A binder for this site on LptE, the LPS assembly lipoprotein from Azospirillum, had to cover a surface on which apolar and polar groups were interleaved. The target's strands and adjoining loops presented Val55, Pro81 and Ile92 among Thr57, Gln83, Gln95 and Asn97, along with the charged pair Lys24 and Asp25. Burying such a surface removes water from hydrocarbon, which is favorable, but also from polar groups, which then need new partners.

The target sequence was: MYGNLGANSIGTAELQQVEIGGIKDRYGQKLRNLLIDRFYADGRPAAPRYRLETVLTASEQKLSLQKDATATRAQLVVNAPYQLIDAATGAILFQANARSYISYNVLEQQYGALVTVENAYDRAILEISNEITTRVAAQLGRKL

The starting design was a 64-residue minibinder: SMSEKDVFEFFYYSVRNNPHELERIFKFMLEFLGDNEKVAAELLDLMMAGDEEAAYKLFKKYFQ

Modelled complex:
Amino acid sequence: MYGNLGANSIGTAELQQVEIGGIKDRYGQKLRNLLIDRFYADGRPAAPRYRLETVLTASEQKLSLQKDATATRAQLVVNAPYQLIDAATGAILFQANARSYISYNVLEQQYGALVTVENAYDRAILEISNEITTRVAAQLGRKL
Amino acid sequence: SMSEKDVFEFFYYSVRNNPHELERIFKFMLEFLGDNEKVAAELLDLMMAGDEEAAYKLFKKYFQ
């Protein structure tokens, strides 16, 4: 209890009041699970005062700006636009895009780098979950 | 999972559920339309009218 007295406590107590909306598909479910773990790390969910709506999109691009071997490099770009919504009024309190860029080798030997696009997605989802959690906690810390 | 359709539905329902927040939604949607204000304005008009099919067709054409 005493650790949450300062303004520098990044809204962790208030995160319990956020209902995390469903996010489509397998990586959306992974993102939602990470958000649940982070938002409710300090306790069980409370009655929601807020709703977080997030959508996930990704694209894979070949990098022409890399070194001379760049035909063997690609970049995963993941975007997660989100809105923090007042559950009682429906007002948009805050909105932003969380984004992650992960580079990986396209032609690298499979047994030396079997962690490929799937690993890139997992890393991107982790980065996005941290970005969303930090930003929402900061917003809720200011609004009270 | 990785389609422009999911981003479209996010904005479509944001407009339909929050008709008093259109300026905020417009500015946010521009990020996904290459800052094409004309297209974003046309999209908002279609979304406010509830013409989901026409809005999606236009969104898909300009989504970046």

All structures, and all judgments of whether a change strengthened, weakened or preserved binding, were computed rather than measured. Each mutant was compared with the parent sequence, meaning the best design up to that point.

With Glu21→Val in the binder, predicted binding suffered. Glu21 lay in the loop between the first two helices and rested against target Ile92. The mutant could not be placed reliably on the target, so its contacts were unknown. Although valine might seem a natural partner for isoleucine, its short, branched side chain may have fitted this loop poorly.

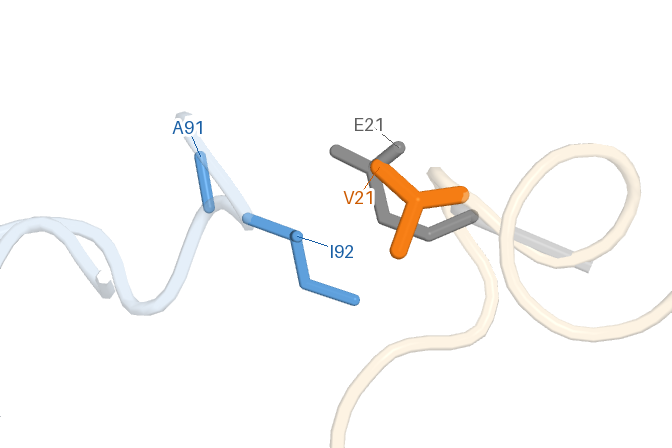
Glu21→Val laid onto the earlier design's pose near target Ala91 and Ile92, with the old side chain gray, the new one orange and target residues blue. Here and below, any dashes link polar atoms that lie close in one sampled model; the text counts only contacts that most of the models share.

Turning to Glu21→Gln, the change was predicted to help binding greatly. Gln21 kept the contact with target Ile92, added one with Ala91 and formed a hydrogen bond to the Ile92 backbone. Binder Arg24 also gained a hydrogen bond to the backbone of target Leu93. Glutamine has the reach of glutamate but is neutral and can donate a hydrogen bond, which probably suited the backbone of this target loop. The mutant became the parent sequence.

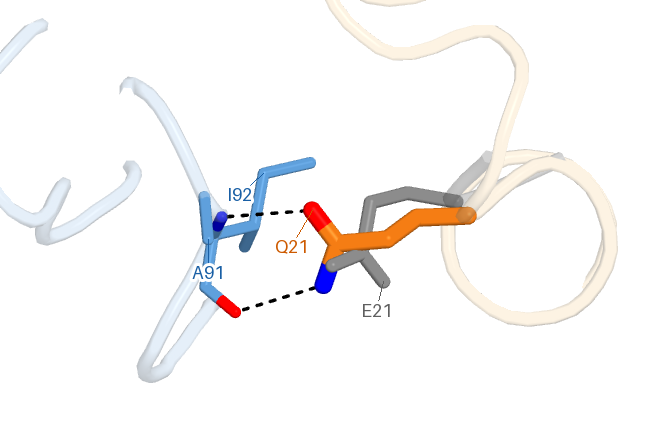
Glu21→Gln beside target Ala91 and Ile92.

For Val7→Thr/Glu31→Asp, the computed effect on binding was strongly unfavorable. In the parent sequence, Val7 in the first helix lay against target Thr57, while Glu31 in the second only grazed target Asn97. No dependable model of the complex emerged, and the loss could not be assigned to either change.

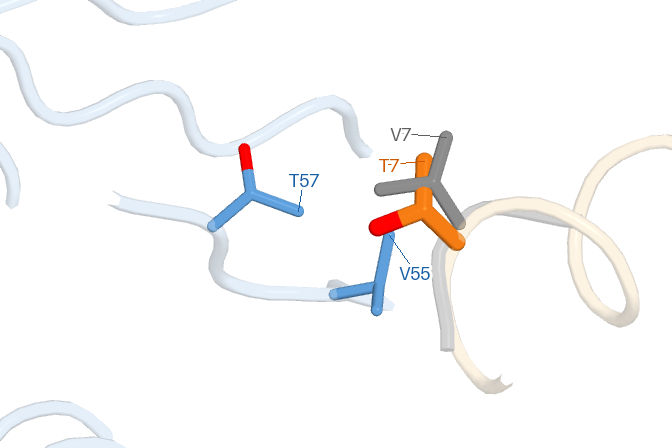
The Val7→Thr change of the pair, with target Val55 and Thr57.

Our calculations indicated that Val7→Thr alone disfavored complex formation. Where valine had packed against target Thr57, threonine made only marginal contact with Val55 and Thr57, and new packing between binder Asp6 and target Lys24 did not compensate. Threonine preserves the shape of valine but replaces a methyl group with a hydroxyl, suggesting that apolar character mattered at this position.

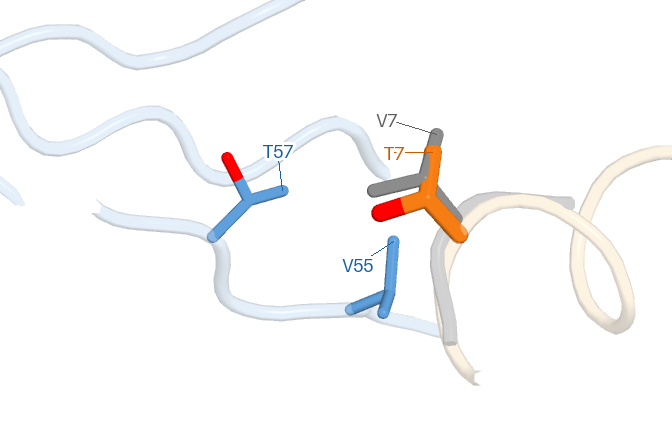
Val7→Thr next to target Val55 and Thr57.

Swapping in Tyr13→Asn/His20→Lys gave a stronger predicted binder. Neither position 13, in the first helix, nor position 20, in the following loop, touched the target consistently before or after the change. Elsewhere, binder Arg24 gained packing against target Ile92, and binder Phe28 lost its contact with target Asn97. These shifts did not clearly explain the gain, and neither change could be credited alone. Both were carried forward.

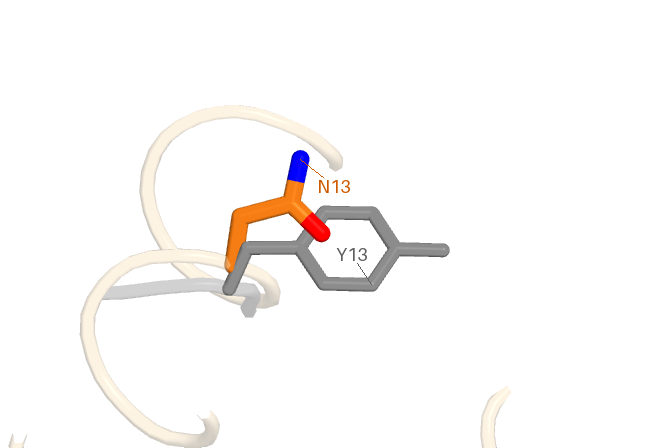
Tyr13→Asn, with no target residue close enough to be drawn.

The changes Ser3→Asn/Val7→Thr loosened the binder's modelled hold on the target. Ser3, in the N-terminal loop, had only brushed target Leu56 and Thr57, whereas Asn3 hydrogen-bonded to the Leu56 backbone. However, Thr7 gave up most of valine's packing against target Val55 and Thr57, and binder Met2 lost its contacts with target Asp25, Tyr27 and Leu56. The new hydrogen bond was evidently insufficient to rescue a mutant carrying Thr7.

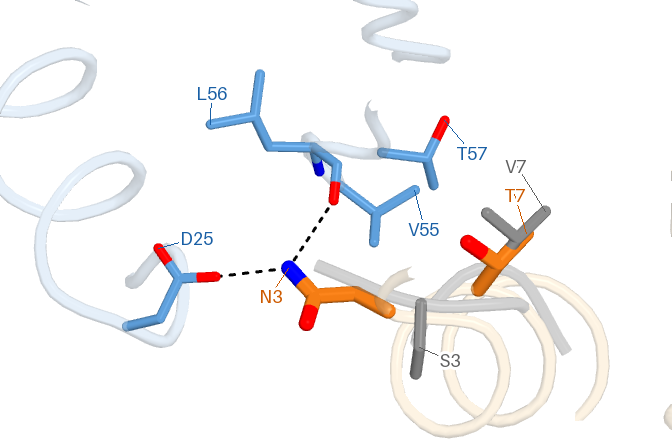
Ser3→Asn/Val7→Thr with target Asp25, Val55, Leu56 and Thr57.

In the case of Gln21→Ser, predicted binding declined. Serine still hydrogen-bonded to the backbone of target Ile92 and packed against that residue, but no longer reached Ala91. Binder Phe28 picked up a contact with target Gln83. A hydrogen bond thus seemed to be only part of what glutamine supplied, and its longer side chain may have met the target loop with better geometry.

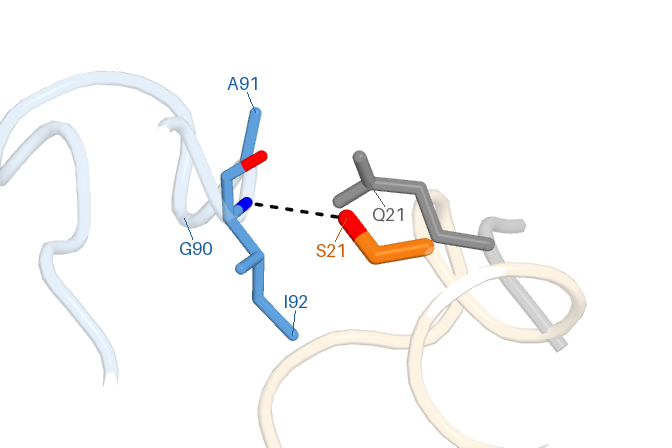
Gln21→Ser beside target Gly90, Ala91 and Ile92.

As for Asn18→His, the change was expected to hurt binding. Histidine retained this loop position's hydrogen bond to the backbone of target Gly90 and added packing against Ile92. In the first helix, however, binder Glu9 lost its salt bridge to target Lys24, and binder Phe10 lost contact with target Glu53. The larger ring may have shifted the binder, so that a local gain came at a cost elsewhere.

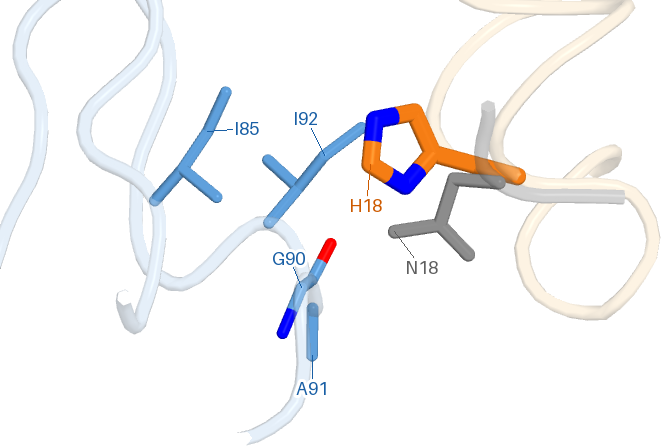
Asn18→His with target Ile85, Gly90, Ala91 and Ile92.

For Val7→Thr/Glu31→Asp, now made in the parent sequence containing Asn13 and Lys20, the predicted effect was again strongly unfavorable. This time the contacts could be examined. Thr7 only skimmed target Val55 and Thr57, and the shorter Asp31 lost glutamate's slight contact with target Asn97. Binder Phe32 also disengaged from Asn97, while binder Met2 and Glu9 lost their polar links to target Asp25 and Lys24, respectively. The penalty exceeded that of Val7→Thr alone in the earlier parent sequence, suggesting that Asp31 contributed, perhaps because aspartate supports a helix less well than glutamate.

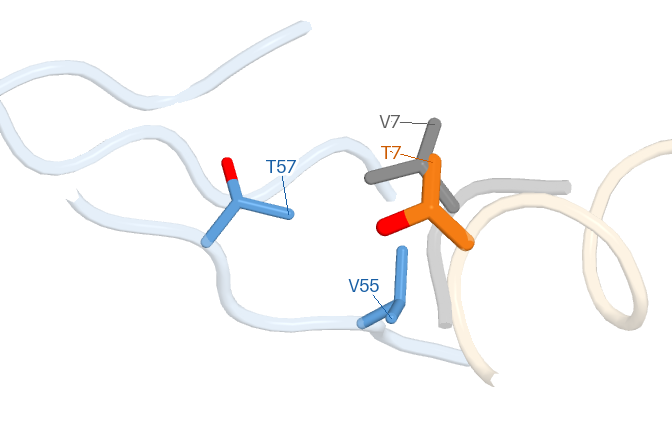
Val7→Thr from the paired changes, shown with target Val55 and Thr57.

Calculations indicated that Val7→Trp/Arg24→Phe strongly disfavored complex formation. Val7 had packed against target Val55 and Thr57. Arg24, in the second helix, had lain against target Ile92 and hydrogen-bonded to its backbone, while its own backbone bonded to target Gln95. The mutant had no reliably modelled binding mode. Crowding by tryptophan and loss of the polar side chain at position 24 were both plausible causes, but they could not be separated.

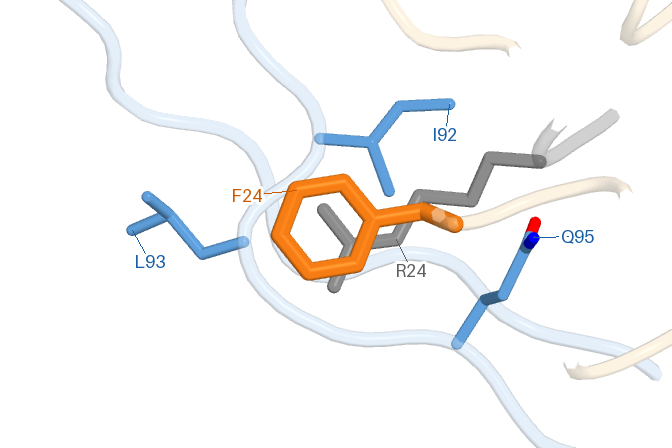
Arg24→Phe near target Ile92, Leu93 and Gln95.

Introducing Arg24→Ser produced a binder predicted to be stronger. Serine gave up arginine's contacts with target Ile92, but kept the backbone hydrogen bond to target Gln95 and also bonded to that residue through its side chain. Farther along the helix, binder Phe28 regained target Asn97 and binder Phe32 reached target Asn79, although Met2, Phe10 and Gln21 of the binder each shed some packing. A small polar residue may have let the second helix settle more favorably against the strands. Ser24 was retained in the parent sequence.

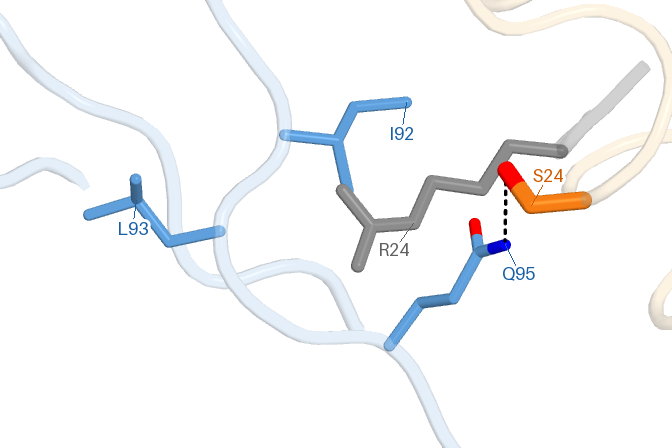
Arg24→Ser near target Ile92, Leu93 and Gln95.

With the changes Val7→Ala/Phe32→Leu, the computed hold on the target became much looser. Alanine scarcely reached target Thr57, on which valine had rested. Leu32, in the second helix, kept contact with target Pro81 and Asn97 but not Asn79, and binder Phe28 lost Asn97. Both changes reduced apolar bulk, which probably left the surface less well covered despite new contacts from binder Asp6 and Phe10. Their individual contributions were unresolved.

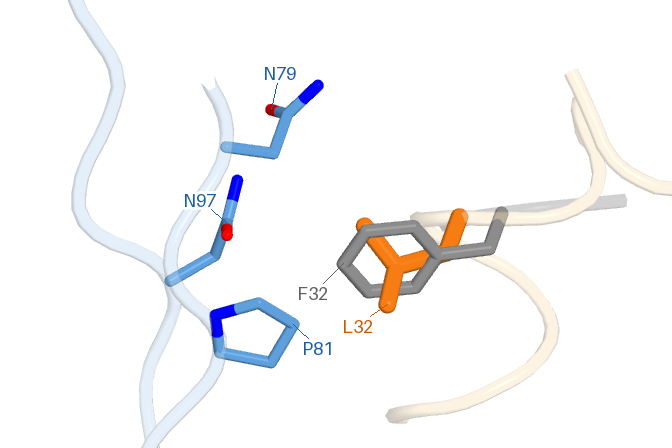
Phe32→Leu with target Asn79, Pro81 and Asn97.

With Phe28→Tyr, predicted binding suffered severely. Phe28 had projected from the second helix onto target Pro81, Gln95, Ala96 and Asn97. Tyrosine formed hydrogen bonds to the backbone of target Tyr82 and Ala96, but lost the packing against Pro81 and Asn97, and binder Phe32 lost target Asn79. Accommodating the hydroxyl probably displaced the ring, and the new bonds may not have repaid the cost of removing that group from water.

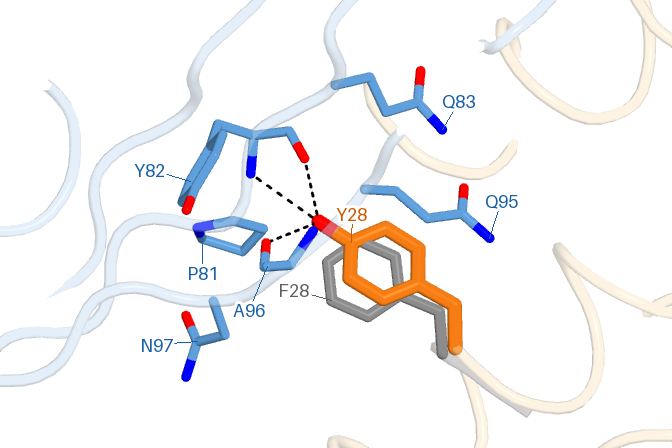
Phe28→Tyr among target Pro81, Tyr82, Gln83, Gln95, Ala96 and Asn97.

Turning to Gln21→Leu/Phe28→Met, the pair was predicted to hurt binding greatly. The complex could not be modelled with confidence, so any explanation rested on the old contacts. A leucine side chain could not reproduce the hydrogen bond from Gln21 to the backbone of target Ile92, and flexible methionine lacked the flat ring that had covered target Pro81 and its neighbors. Either or both could have been responsible.

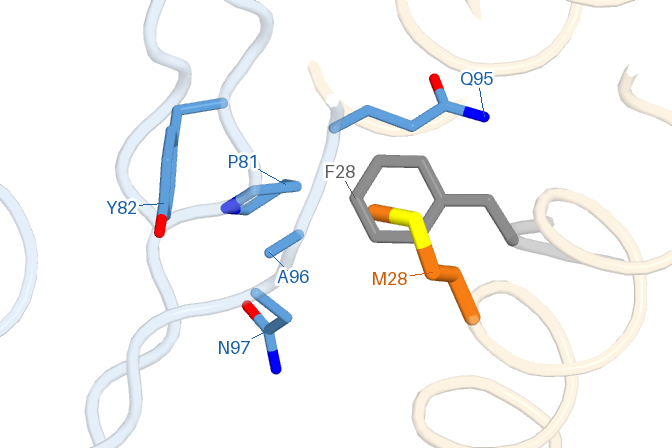
Phe28→Met with target Pro81, Tyr82, Gln95, Ala96 and Asn97.

For Phe63→Asn, the modelled effect on binding was unfavorable. Phe63, in the binder's C-terminal loop, had leaned on target Thr57, whereas asparagine made no persistent contact. Binder Phe28 also lost target Asn97, while binder Val7 and Phe10 gained some packing. Despite lying near the chain end, the ring appeared to help Val7 cover Thr57.

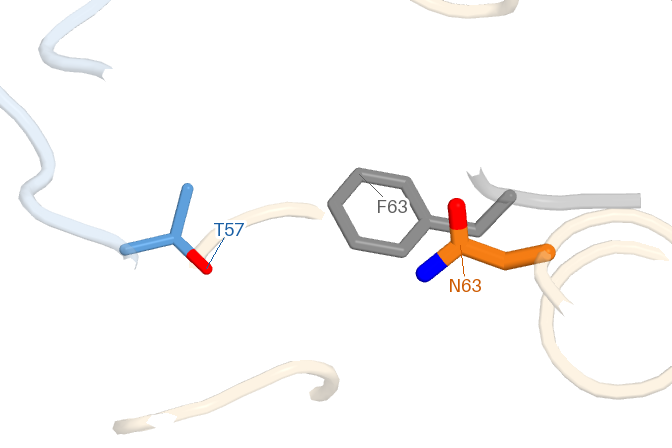
Phe63→Asn beside target Thr57.

Our calculations indicated that Ile25→Met strongly disfavored complex formation. Ile25, in the second helix, had packed against target Ile92, but methionine made only glancing contact with Ile92 and Gln95. Added packing by binder Met2 and Val7 did not offset this. Since both side chains are apolar, the result suggested that the compact, branched shape of isoleucine mattered here.

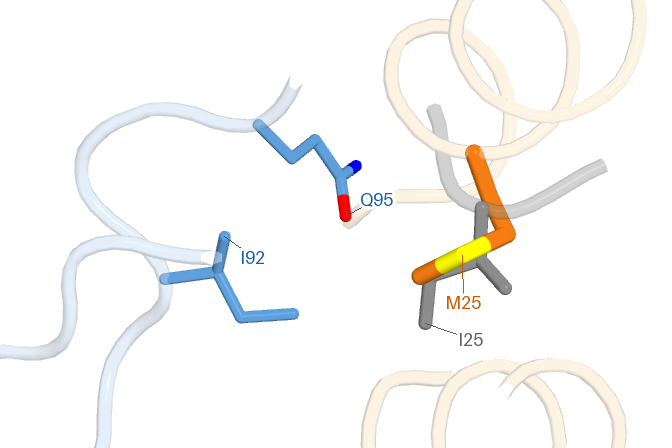
Ile25→Met with target Ile92 and Gln95.

Swapping in Met2→Glu left predicted binding about the same as that of the parent sequence. Met2, in the N-terminal loop, had touched target Tyr27, Leu56 and Tyr121, whereas glutamate found no lasting partner. Binder Ser3 gained a hydrogen bond and packing with target Thr57, and binder Val7 reached target Val55. Meanwhile, binder Ser24 lost its side-chain bond to target Gln95, and binder Phe32 lost target Asn79. The gains may have balanced the losses, or Met2 may have contributed little. The change was not adopted.

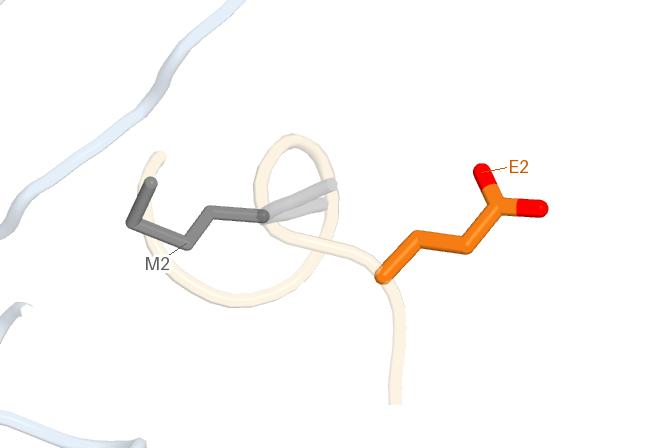
Met2→Glu, with the old binder laid onto the new pose and no target residue close enough to be drawn.

The best design overall carried Tyr13→Asn/His20→Lys/Glu21→Gln/Arg24→Ser. It was predicted to bind far better than the starting design, and its interface was modelled with confidence.

Its sequence was: SMSEKDVFEFFYNSVRNNPKQLESIFKFMLEFLGDNEKVAAELLDLMMAGDEEAAYKLFKKYFQ

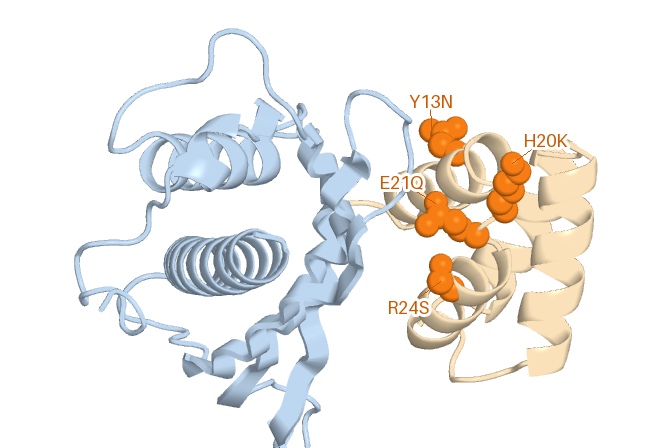
The whole final complex, with the target pale blue, the binder pale orange and side chains that differ from the start shown as orange spheres.

Taken together, the predictions favored a binder with closely fitted apolar side chains: Val7 and Phe63 against target Thr57, Ile25 against target Ile92, and Phe28 over target Pro81 and Gln95 to Asn97. Binder Phe32 extended this patch to target Asn79, although it was never changed alone. Alongside these, they favored neutral polar binder residues, with Asn18 and Gln21 bonding to the target backbone at Gly90 and Ile92, respectively, and a small Ser24 bonding to target Gln95. Binder Phe10 on target Val55 and Pro81 to Gln83, Ser14 on target Gln83, and Asp6 paired with target Lys24 also belonged to the interface but were not varied. Asn13 and Lys20 were favored as a pair without steady contact, and Met2 was replaceable.

The predictions argued against a polar residue at binder position 7 or 63, a hydroxyl on the ring at 28, flexible methionine at 25, bulkier histidine at 18, and a short, apolar or acidic side chain at 21. An added hydrogen bond was not enough to improve predicted binding when the apolar packing at position 7 or 28 was disturbed along with it.